# Designing an antibody against Fur-regulated basic protein A

An arginine on a helix, met by acidic side chains from both antibody chains, marks this site on Fur-regulated basic protein A from Bacillaceae. The binder is an antibody Fv, and residues are numbered sequentially along each chain. All structures and binding effects here are computed predictions and may be mistaken.

Target sequence: MFGKDKIKKKSIDEELIQKIHQLKIEKNRMSTLIKNSVDLNDGVYVDQECINGKYFFLLREARYRKVKGIH

Starting antibody: VH: DVQLQESGPGLVKPSQSLSLTCSVTGYSITSDYYWSWIRQFPGNKLEWMGYIEADGTTTFNPSLKSRFSITRDTSKNQFFLKLNSVTTEDTATYYCTREPGGEPESGFWGQGTSVTVSS VL: DIQLTQTTSSLSASLGDRVTISCRASQDVYMLLNWYQQKPDGTVKLLIYYADNLQSGVPSRFTASGSGRDYSLAISNLEQEDIATYFCQQMLYSPETFGGGTKLEIK

Computed backbone of the complex, before any changes:
């Protein structure tokens, strides 16, 4: 690892964790919206799938970085 | 209907090598996911031994040092464990697994195979 | 190595009860924590992945929650088939690690 990469690595790791937390909040809010509703258009379900996809992708990225020592 | 099944000898003598096969059906081990070996000691303690990723990259538990390796035969959709220089402390039930972390998220365990290391 | 502590090693309950099983990590595992069920015959099944997501085919009476270091599995309306040992696993840090297990008995 080079010096520039070490400095950026710490900042990038913090940004990844923040985004994961933001997406978890969004995921929970969307789940609650759908649970408490009786008629929802297809766009809401597409939005839910998009949020879930981003969330799980970032969790897999976090795992990869911790396992491989890349930050 | 993804299924994993372990096979291999149930008895191994100390100082010899343990070799086990995981046969996978219903999904290609090169498509996605992490494919792991986990063992359970007498007394129920579980130990993650390592995994092989879909691209062939391996990661091993440092506790096994250089005794342990994972290989695969992609044409048979199988992956293997080899553990060298076994002792009675390697007596355990060995499981092969597909860990969650792929698309879609799902995980599966084989039925497990009992291995005793005894002279 | 990340230690996962399941402080309750054995738990006894009645059919129809609700029980909660805890798992505490020695540091933040960022919700990369799974729950497994091991039946008495040794078969193991994934119940919950990434802290609170139900594996396909697992009954909805299994739920889970947690973040940071503290995670829990809840089982509602206990059935005879729930007699098992329950393990948590973290998969963020290498080596991956498991909790010591919580054995559930139905009286």
């Amino acid at each position: 690892m080079f010096g520039k990469d070490k400095i950026k690595k710490k900042s990038i790791d913090e940004e990844l964790i923040q985004k994961i937390h933001q997406l978890k909040i969004e995921k929970n809010r969307m789940s609650t919206l759908i649970k408490n509703s009786v008629d929802l258009n297809d766009g809401v379900y597409v939005d839910q799938e998009c949020i879930n996809g981003k969330y799980f992708f970032l969790l897999r990225e976090a795992r990869y970085r911790k396992v491989k020592g890349i930050h | 209907d993804v299924q994993l099944q372990e096979s291999g000898p149930g008895l191994v003598k100390p100082s010899q090598s343990l070799s086990l096969t995981c046969s996978v059906t219903g999904y290609s081990i090169t498509s996605d996911y992490y494919w792991s070996w986990i063992r359970q000691f007498p007394g129920n303690k579980l130990e993650w031994m390592g995994y092989i990723e879909a691209d062939g990259t391996t990661t091993f538990n440092p506790s096994l040092k250089s005794r342990f390796s994972i290989t695969r035969d992609t044409s048979k959709n199988q992956f293997f464990l080899k553990l060298n220089s076994v002792t009675t402390e390697d007596t355990a039930t060995y499981y092969c697994t597909r860990e969650p972390g792929g698309e879609p998220e799902s995980g599966f365990w084989g039925q497990g195979t009992s291995v005793t290391v005894s002279s | 190595d990340i230690q996962l502590t399941q402080t309750t090693s054995s738990l006894s309950a009645s059919l129809g009860d609700r029980v909660t099983i805890s798992c505490r990590a020695s540091q933040d595992v960022y919700m990369l924590l799974n729950w497994y069920q091991q039946k008495p015959d040794g078969t193991v099944k994934l119940l919950i992945y990434y802290a609170d997501n139900l594996q396909s085919g697992v009954p909805s009476r299994f739920t889970a929650s947690g973040s940071g270091r503290d995670y829990s599995l809840a089982i509602s309306n206990l059935e005879q088939e729930d007699i098992a040992t329950y393990f948590c696993q973290q998969m963020l840090y290498s080596p991956e690690t498991f909790g010591g297990g919580t054995k559930l008995e139905i009286k």

That arginine is target R63, which forms salt bridges with heavy-chain E99 and light-chain E96. Around it lie basic target residues (K24, K27, R60, K66, K68) and hydrophobic ones (I17, F56, L59). Each variant is compared with the current lead, initially the starting antibody.

## Heavy-chain E103R + light-chain Y30F

Q: What comes of reversing a charge in CDR-H3 and removing a hydroxyl in CDR-L1?

A: Predicted binding is weaker. In the current lead, E103 grazes target R60 and Y30 rests against target I17. An arginine might repel R60, but the variant cannot be placed reliably, and neither replacement can be singled out.

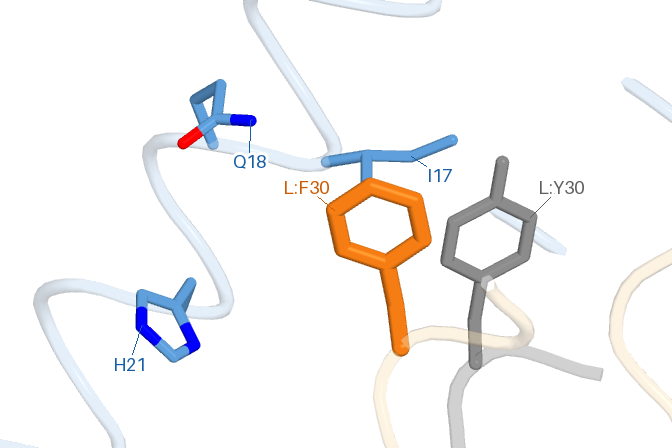
Light-chain Y30F near target I17, Q18 and H21, with the old side chain gray, the new one orange and target residues blue. The close-ups each come from a single predicted structure, whose polar contacts are dashed; the text counts only contacts that most of the models share.

## Light-chain Y30R + Y50W

Q: How does the antibody fare with arginine in CDR-L1 and tryptophan in CDR-L2?

A: It scores far below the current lead. Y30 covers target I17, while Y50 lies against target F56 and L59. Charge and extra bulk could each disturb these hydrophobic contacts, though the new arrangement is uncertain.

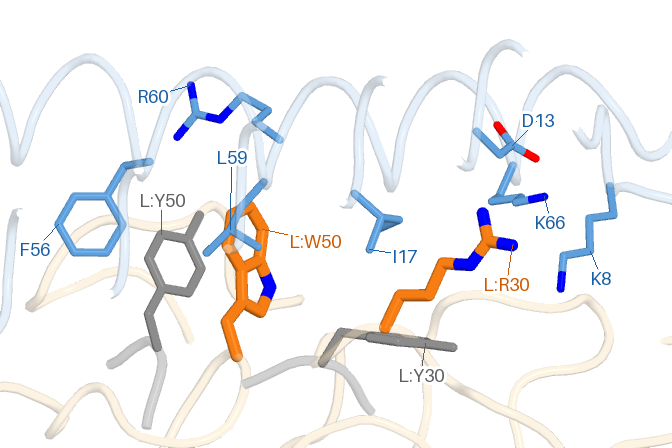
Light-chain Y30R + Y50W with target residues including I17, F56 and L59.

## Light-chain E96Q

Q: What happens when this CDR-L3 acid becomes an amide?

A: The replacement is expected to reduce affinity. Glutamine keeps the shape of E96 but cannot form its salt bridge with target R63. No dependable pose emerges, yet the result suggests that the charge matters.

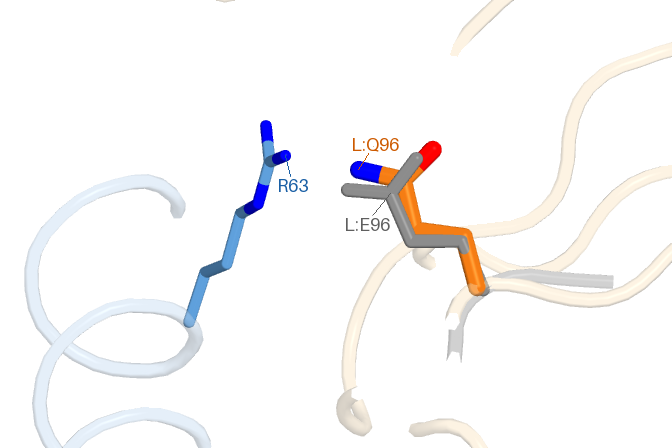
Light-chain E96Q beside target R63.

## Light-chain N53E

Q: What does an added negative charge do in CDR-L2?

A: Predicted binding is about the same, so the current lead stays. The hydrogen bond to target K27 becomes a salt bridge, and contact with target F56 persists. Light-chain Y49 loses its own contact with F56, perhaps offsetting any gain.

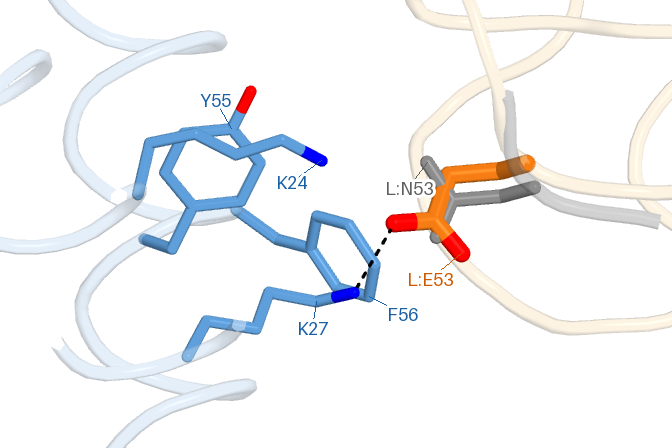
Light-chain N53E among target K24, K27, Y55 and F56.

## Light-chain M31V + D52G

Q: What follows from shrinking side chains in CDR-L1 and CDR-L2?

A: Predicted binding is much weaker. M31 leans on target K24, and D52 forms a salt bridge with it. Valine has less reach and glycine has no side chain, so K24 may lose its partners, although the variant's placement is unresolved.

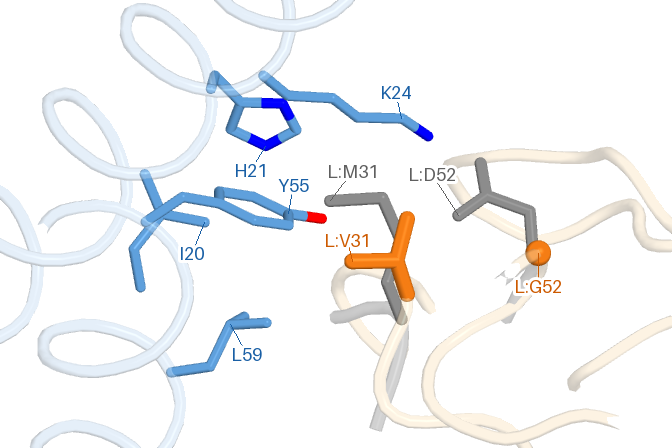
Light-chain M31V + D52G near target I20, H21, K24, Y55 and L59.

## Heavy-chain G102A

Q: What is the effect of adding a methyl group in CDR-H3?

A: The variant scores below the current lead. G102 only brushes target R60, and the variant has no trustworthy pose, so contacts offer no explanation. The loop may need glycine's backbone freedom.

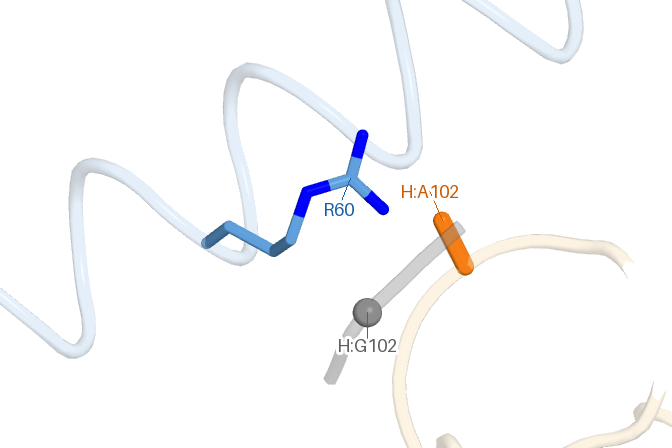
Heavy-chain G102A, overlaid on the earlier pose, near target R60.

## Light-chain L92Q

Q: How does a polar side chain compare with leucine in CDR-L3?

A: It is expected to reduce affinity sharply. L92 rests against target K66, whose long hydrocarbon stem can make hydrophobic contacts. Glutamine probably suits that surface less well, though its position is uncertain.

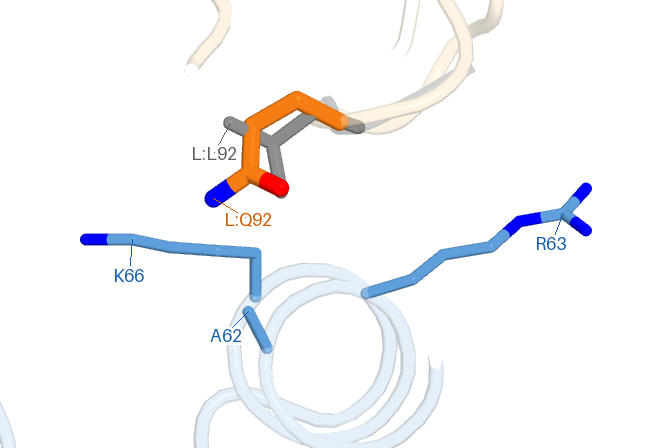
Light-chain L92Q, overlaid on the earlier pose, with target A62, R63 and K66.

## Heavy-chain G101Q + light-chain N53E

Q: What happens when the CDR-L2 glutamate is paired with a glutamine in CDR-H3?

A: Predicted binding is stronger, and both replacements enter the current lead. Q101 lies against target R60, which glycine only skimmed, and E53 again pairs with target K27. Light-chain L32 and Y49 lose touch with target L59 and F56, respectively. Since N53E alone was neutral, the gain probably comes from Q101 or from the combination.

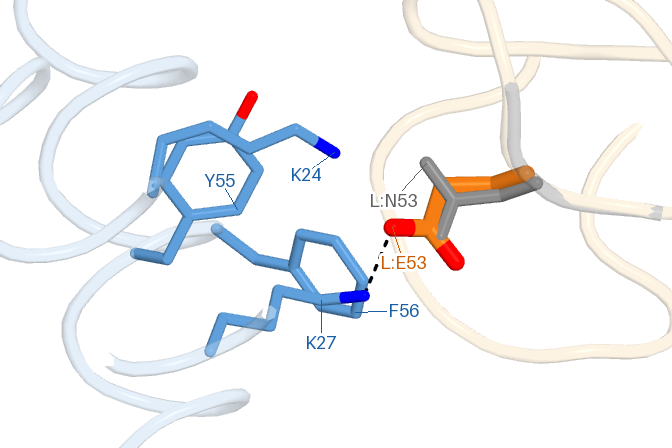
Light-chain N53E with target K24, K27, Y55 and F56.

## Heavy-chain G102H + light-chain L32I

Q: What do histidine in CDR-H3 and isoleucine in CDR-L1 bring?

A: This variant scores below the current lead. H102 presses on target F56, which glycine hardly reached, and I32 adds target L59 while keeping R63. These added contacts do not explain the decline. As with G102A, losing the glycine may strain the loop.

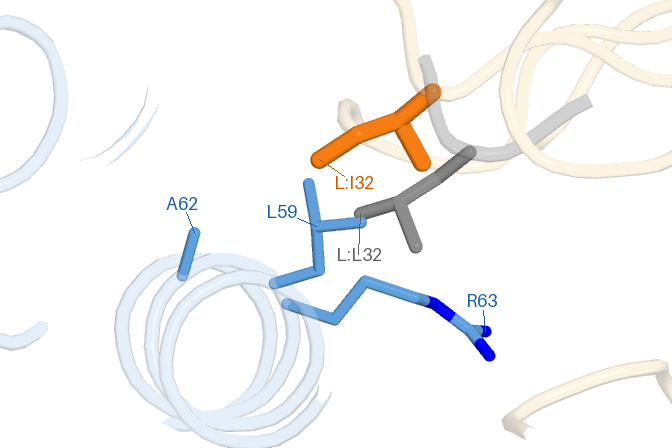
Light-chain L32I beside target L59, A62 and R63.

## Light-chain Y30F + L32Y

Q: How does this pair of aromatic replacements in CDR-L1 perform?

A: It is expected to enhance affinity greatly, and both are carried forward. F30 keeps target I17 and reaches I12. Where leucine met R63, Y32 lies against target I12, L59 and R63 and hydrogen-bonds to the backbone of the latter two. Tyrosine plausibly suits this spot by combining a broad ring with a hydroxyl, though the replacements share the credit.

The pose also shifts. Light-chain E53 gains target K24 and Y55, light-chain Y50 trades F56 for I20, and heavy-chain Y34 eases away from R63.

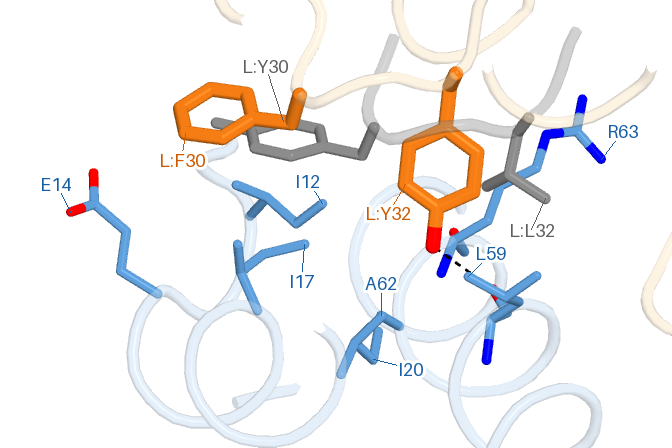
Light-chain Y30F + L32Y with target residues including I12, I17, L59 and R63.

## Heavy-chain Y34L + light-chain D52S

Q: What results from leucine in CDR-H1 and serine in CDR-L2?

A: Predicted binding is far weaker, with no reliable pose. Y34 lightly touches target R63, Y64 and V67, while D52 pairs with target K24. Losing the ring, the salt bridge or both could be responsible.

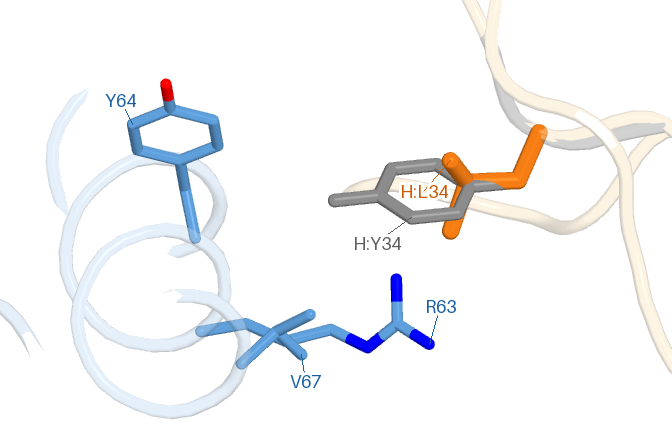
Heavy-chain Y34L, overlaid on the earlier pose, near target R63, Y64 and V67.

## Heavy-chain Y34A + Y51Q

Q: What happens when tyrosines in CDR-H1 and CDR-H2 give way to smaller residues?

A: The variant scores far below the current lead and cannot be positioned with confidence. Both tyrosines only graze target R63 and V67, too lightly to explain the drop. Their rings may instead support the antibody's binding surface.

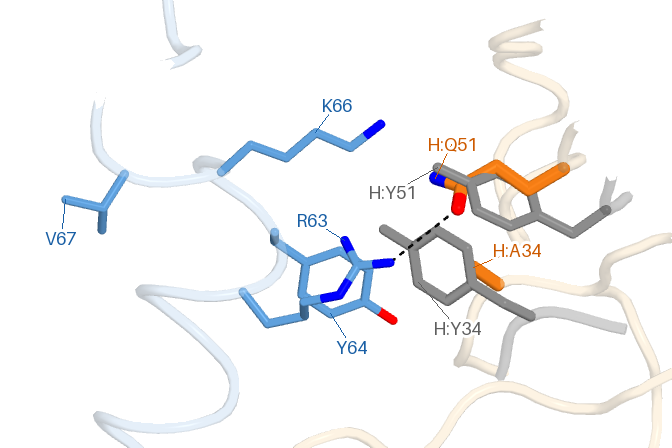
Heavy-chain Y34A + Y51Q near target R63, Y64, K66 and V67.

## Light-chain Y93D

Q: How does aspartate compare with tyrosine at this CDR-L3 position?

A: It is expected to reduce affinity substantially. Y93 lies along target K66, whereas D93 finds no lasting partner. The pose moves, parting heavy-chain E53 from target K68 and light-chain F30 and Y32 from target I12, despite new heavy-chain contacts with R63. K66 seems to favor a broad surface over a short acid.

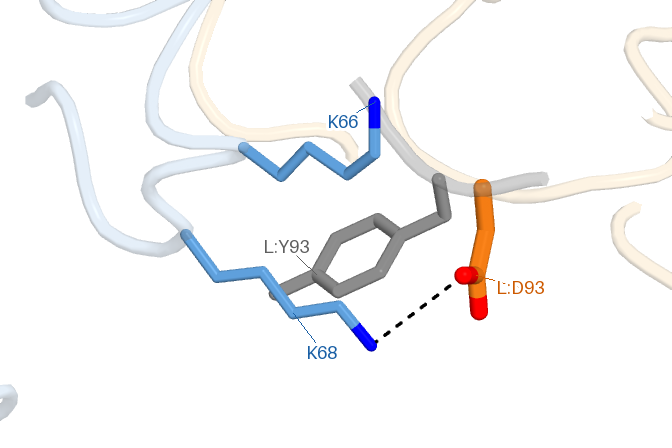
Light-chain Y93D near target K66 and K68.

## Heavy-chain D32Y

Q: And what of the opposite exchange, in CDR-H1?

A: Predicted binding is much weaker. D32 forms a salt bridge with target R60. Tyrosine hydrogen-bonds to that arginine and rests against it, but apparently cannot make up for the lost charge.

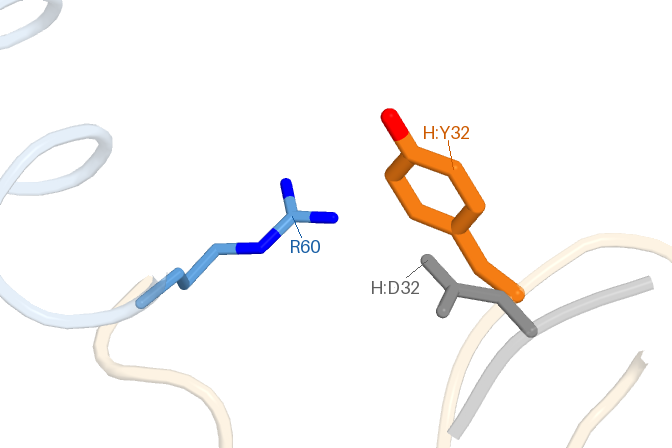
Heavy-chain D32Y beside target R60.

## Light-chain Y32L + E53N

Q: What happens when these CDR-L1 and CDR-L2 positions revert to their starting residues?

A: The variant falls far below the current lead in predicted affinity, and the pose shifts. L32 keeps target L59 and R63 but loses I12 and the backbone hydrogen bonds. N53 keeps target F56 but gives up K24, K27 and Y55. F30 is still present, so it evidently cannot sustain the earlier gain without these partners.

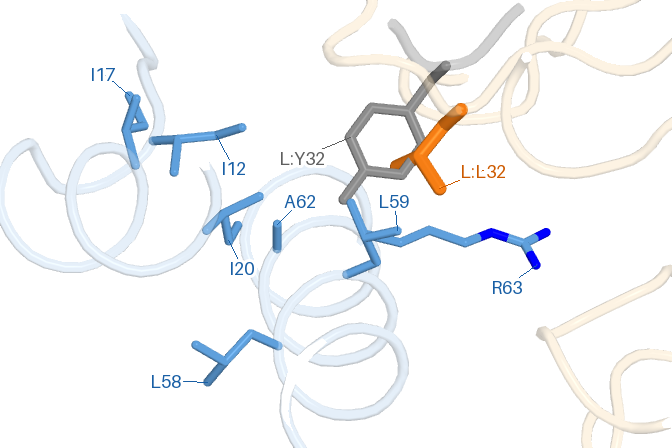
Light-chain Y32L with target residues including I12, L59 and R63.

## Light-chain M31L

Q: What does exchanging methionine for leucine do in CDR-L1?

A: This variant scores above the current lead and takes its place. M31 skims target K24, and L31 also lightly meets I20, H21 and Y55. Elsewhere, heavy-chain D55 and T57 engage target K68, and heavy-chain Y34 returns to R63. Light-chain Y32 loses its hydrogen bond to R63, Y50 leaves I20 and E53 leaves K24. The benefit may come from this resettling, since leucine's own contacts are slight.

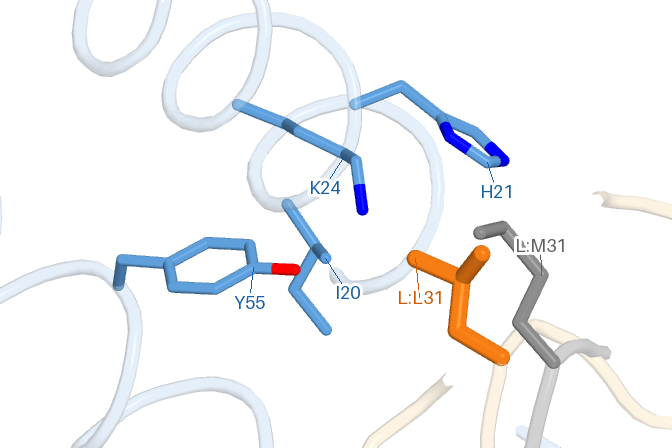
Light-chain M31L among target I20, H21, K24 and Y55.

## Light-chain Y32G + Y93W

Q: What comes of removing a ring in CDR-L1 and enlarging one in CDR-L3?

A: The pair is expected to reduce affinity greatly. G32 keeps none of tyrosine's steady contacts with target I12, L59 and R63, while W93 still covers K66. Light-chain F30 and L92 also lose I12, and heavy-chain D55 loses K68. The missing tyrosine is the likelier cause, though it is not tested alone.

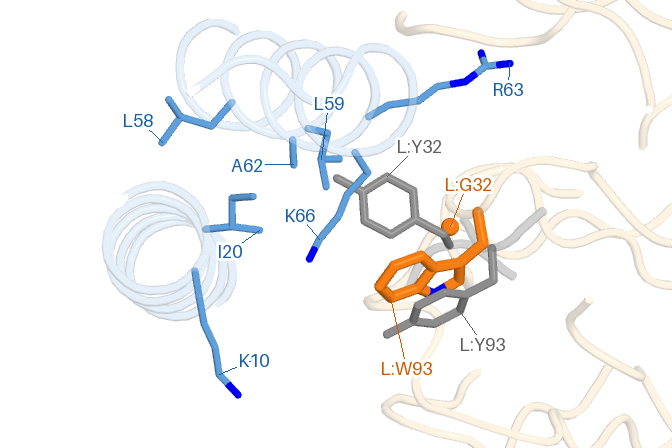
Light-chain Y32G + Y93W with target residues including L59, R63 and K66.

## Heavy-chain E103R

Q: What does this CDR-H3 charge reversal do by itself?

A: Predicted binding is essentially unchanged, and the current lead is kept. E103 has no steady target partner, whereas R103 forms a salt bridge with target E49 and touches F56. The contacts do not reveal why this brings no gain.

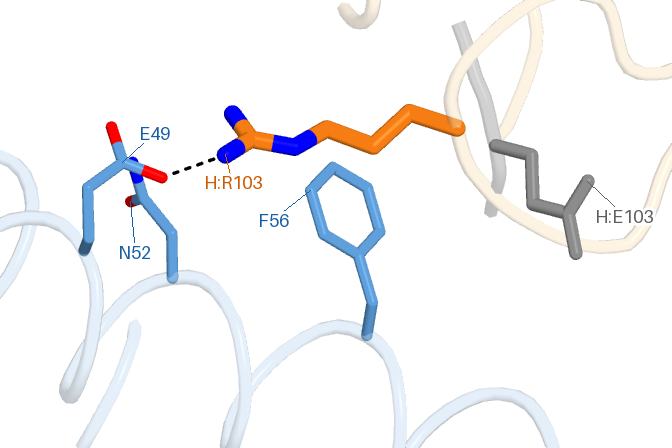
Heavy-chain E103R near target E49, N52 and F56.

## The final design

The best design carries heavy-chain G101Q and light-chain Y30F + M31L + L32Y + N53E. Its predicted binding is far stronger than at the start, and its interface is modelled with confidence.

Final antibody: VH: DVQLQESGPGLVKPSQSLSLTCSVTGYSITSDYYWSWIRQFPGNKLEWMGYIEADGTTTFNPSLKSRFSITRDTSKNQFFLKLNSVTTEDTATYYCTREPQGEPESGFWGQGTSVTVSS VL: DIQLTQTTSSLSASLGDRVTISCRASQDVFLYLNWYQQKPDGTVKLLIYYADELQSGVPSRFTASGSGRDYSLAISNLEQEDIATYFCQQMLYSPETFGGGTKLEIK

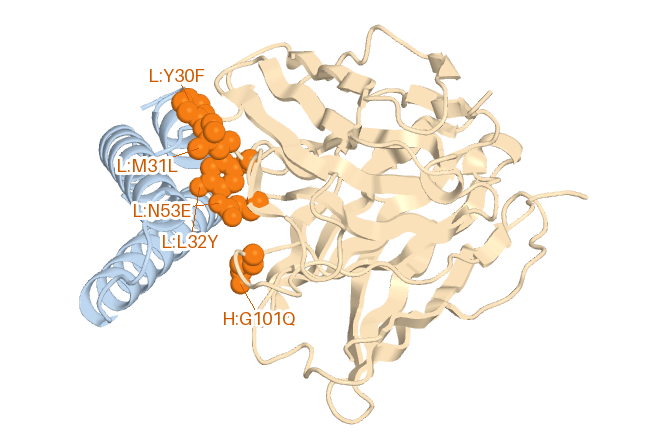
The final complex, with the target pale blue, the antibody pale orange and the side chains that differ from the start as orange spheres.

## What the target wants

The predictions favor acids facing much of the basic surface: heavy-chain E99 and light-chain E96 at target R63, heavy-chain D32 at R60, light-chain D52 at K24, and heavy-chain E53 and D55 at K68. Light-chain E53 pairs with K27 but brings no predicted gain alone.

They also favor hydrophobic and aromatic cover. Light-chain F30 and Y32 span target I12, I17 and L59, with the tyrosine bonding to the helix backbone and leucine preferred at neighboring position 31. Light-chain Y50 covers F56 and L59, light-chain L92 and Y93 cover K66, and heavy-chain Q101 lies against R60.

The computed results argue against neutralizing the acids that hold R60 and R63, putting glutamine or aspartate in place of the K66 cover, or shrinking light-chain Y32. Heavy-chain G102 and Y34 also appear best kept, since every variant replacing them scores lower. An added contact alone does not ensure stronger predicted binding.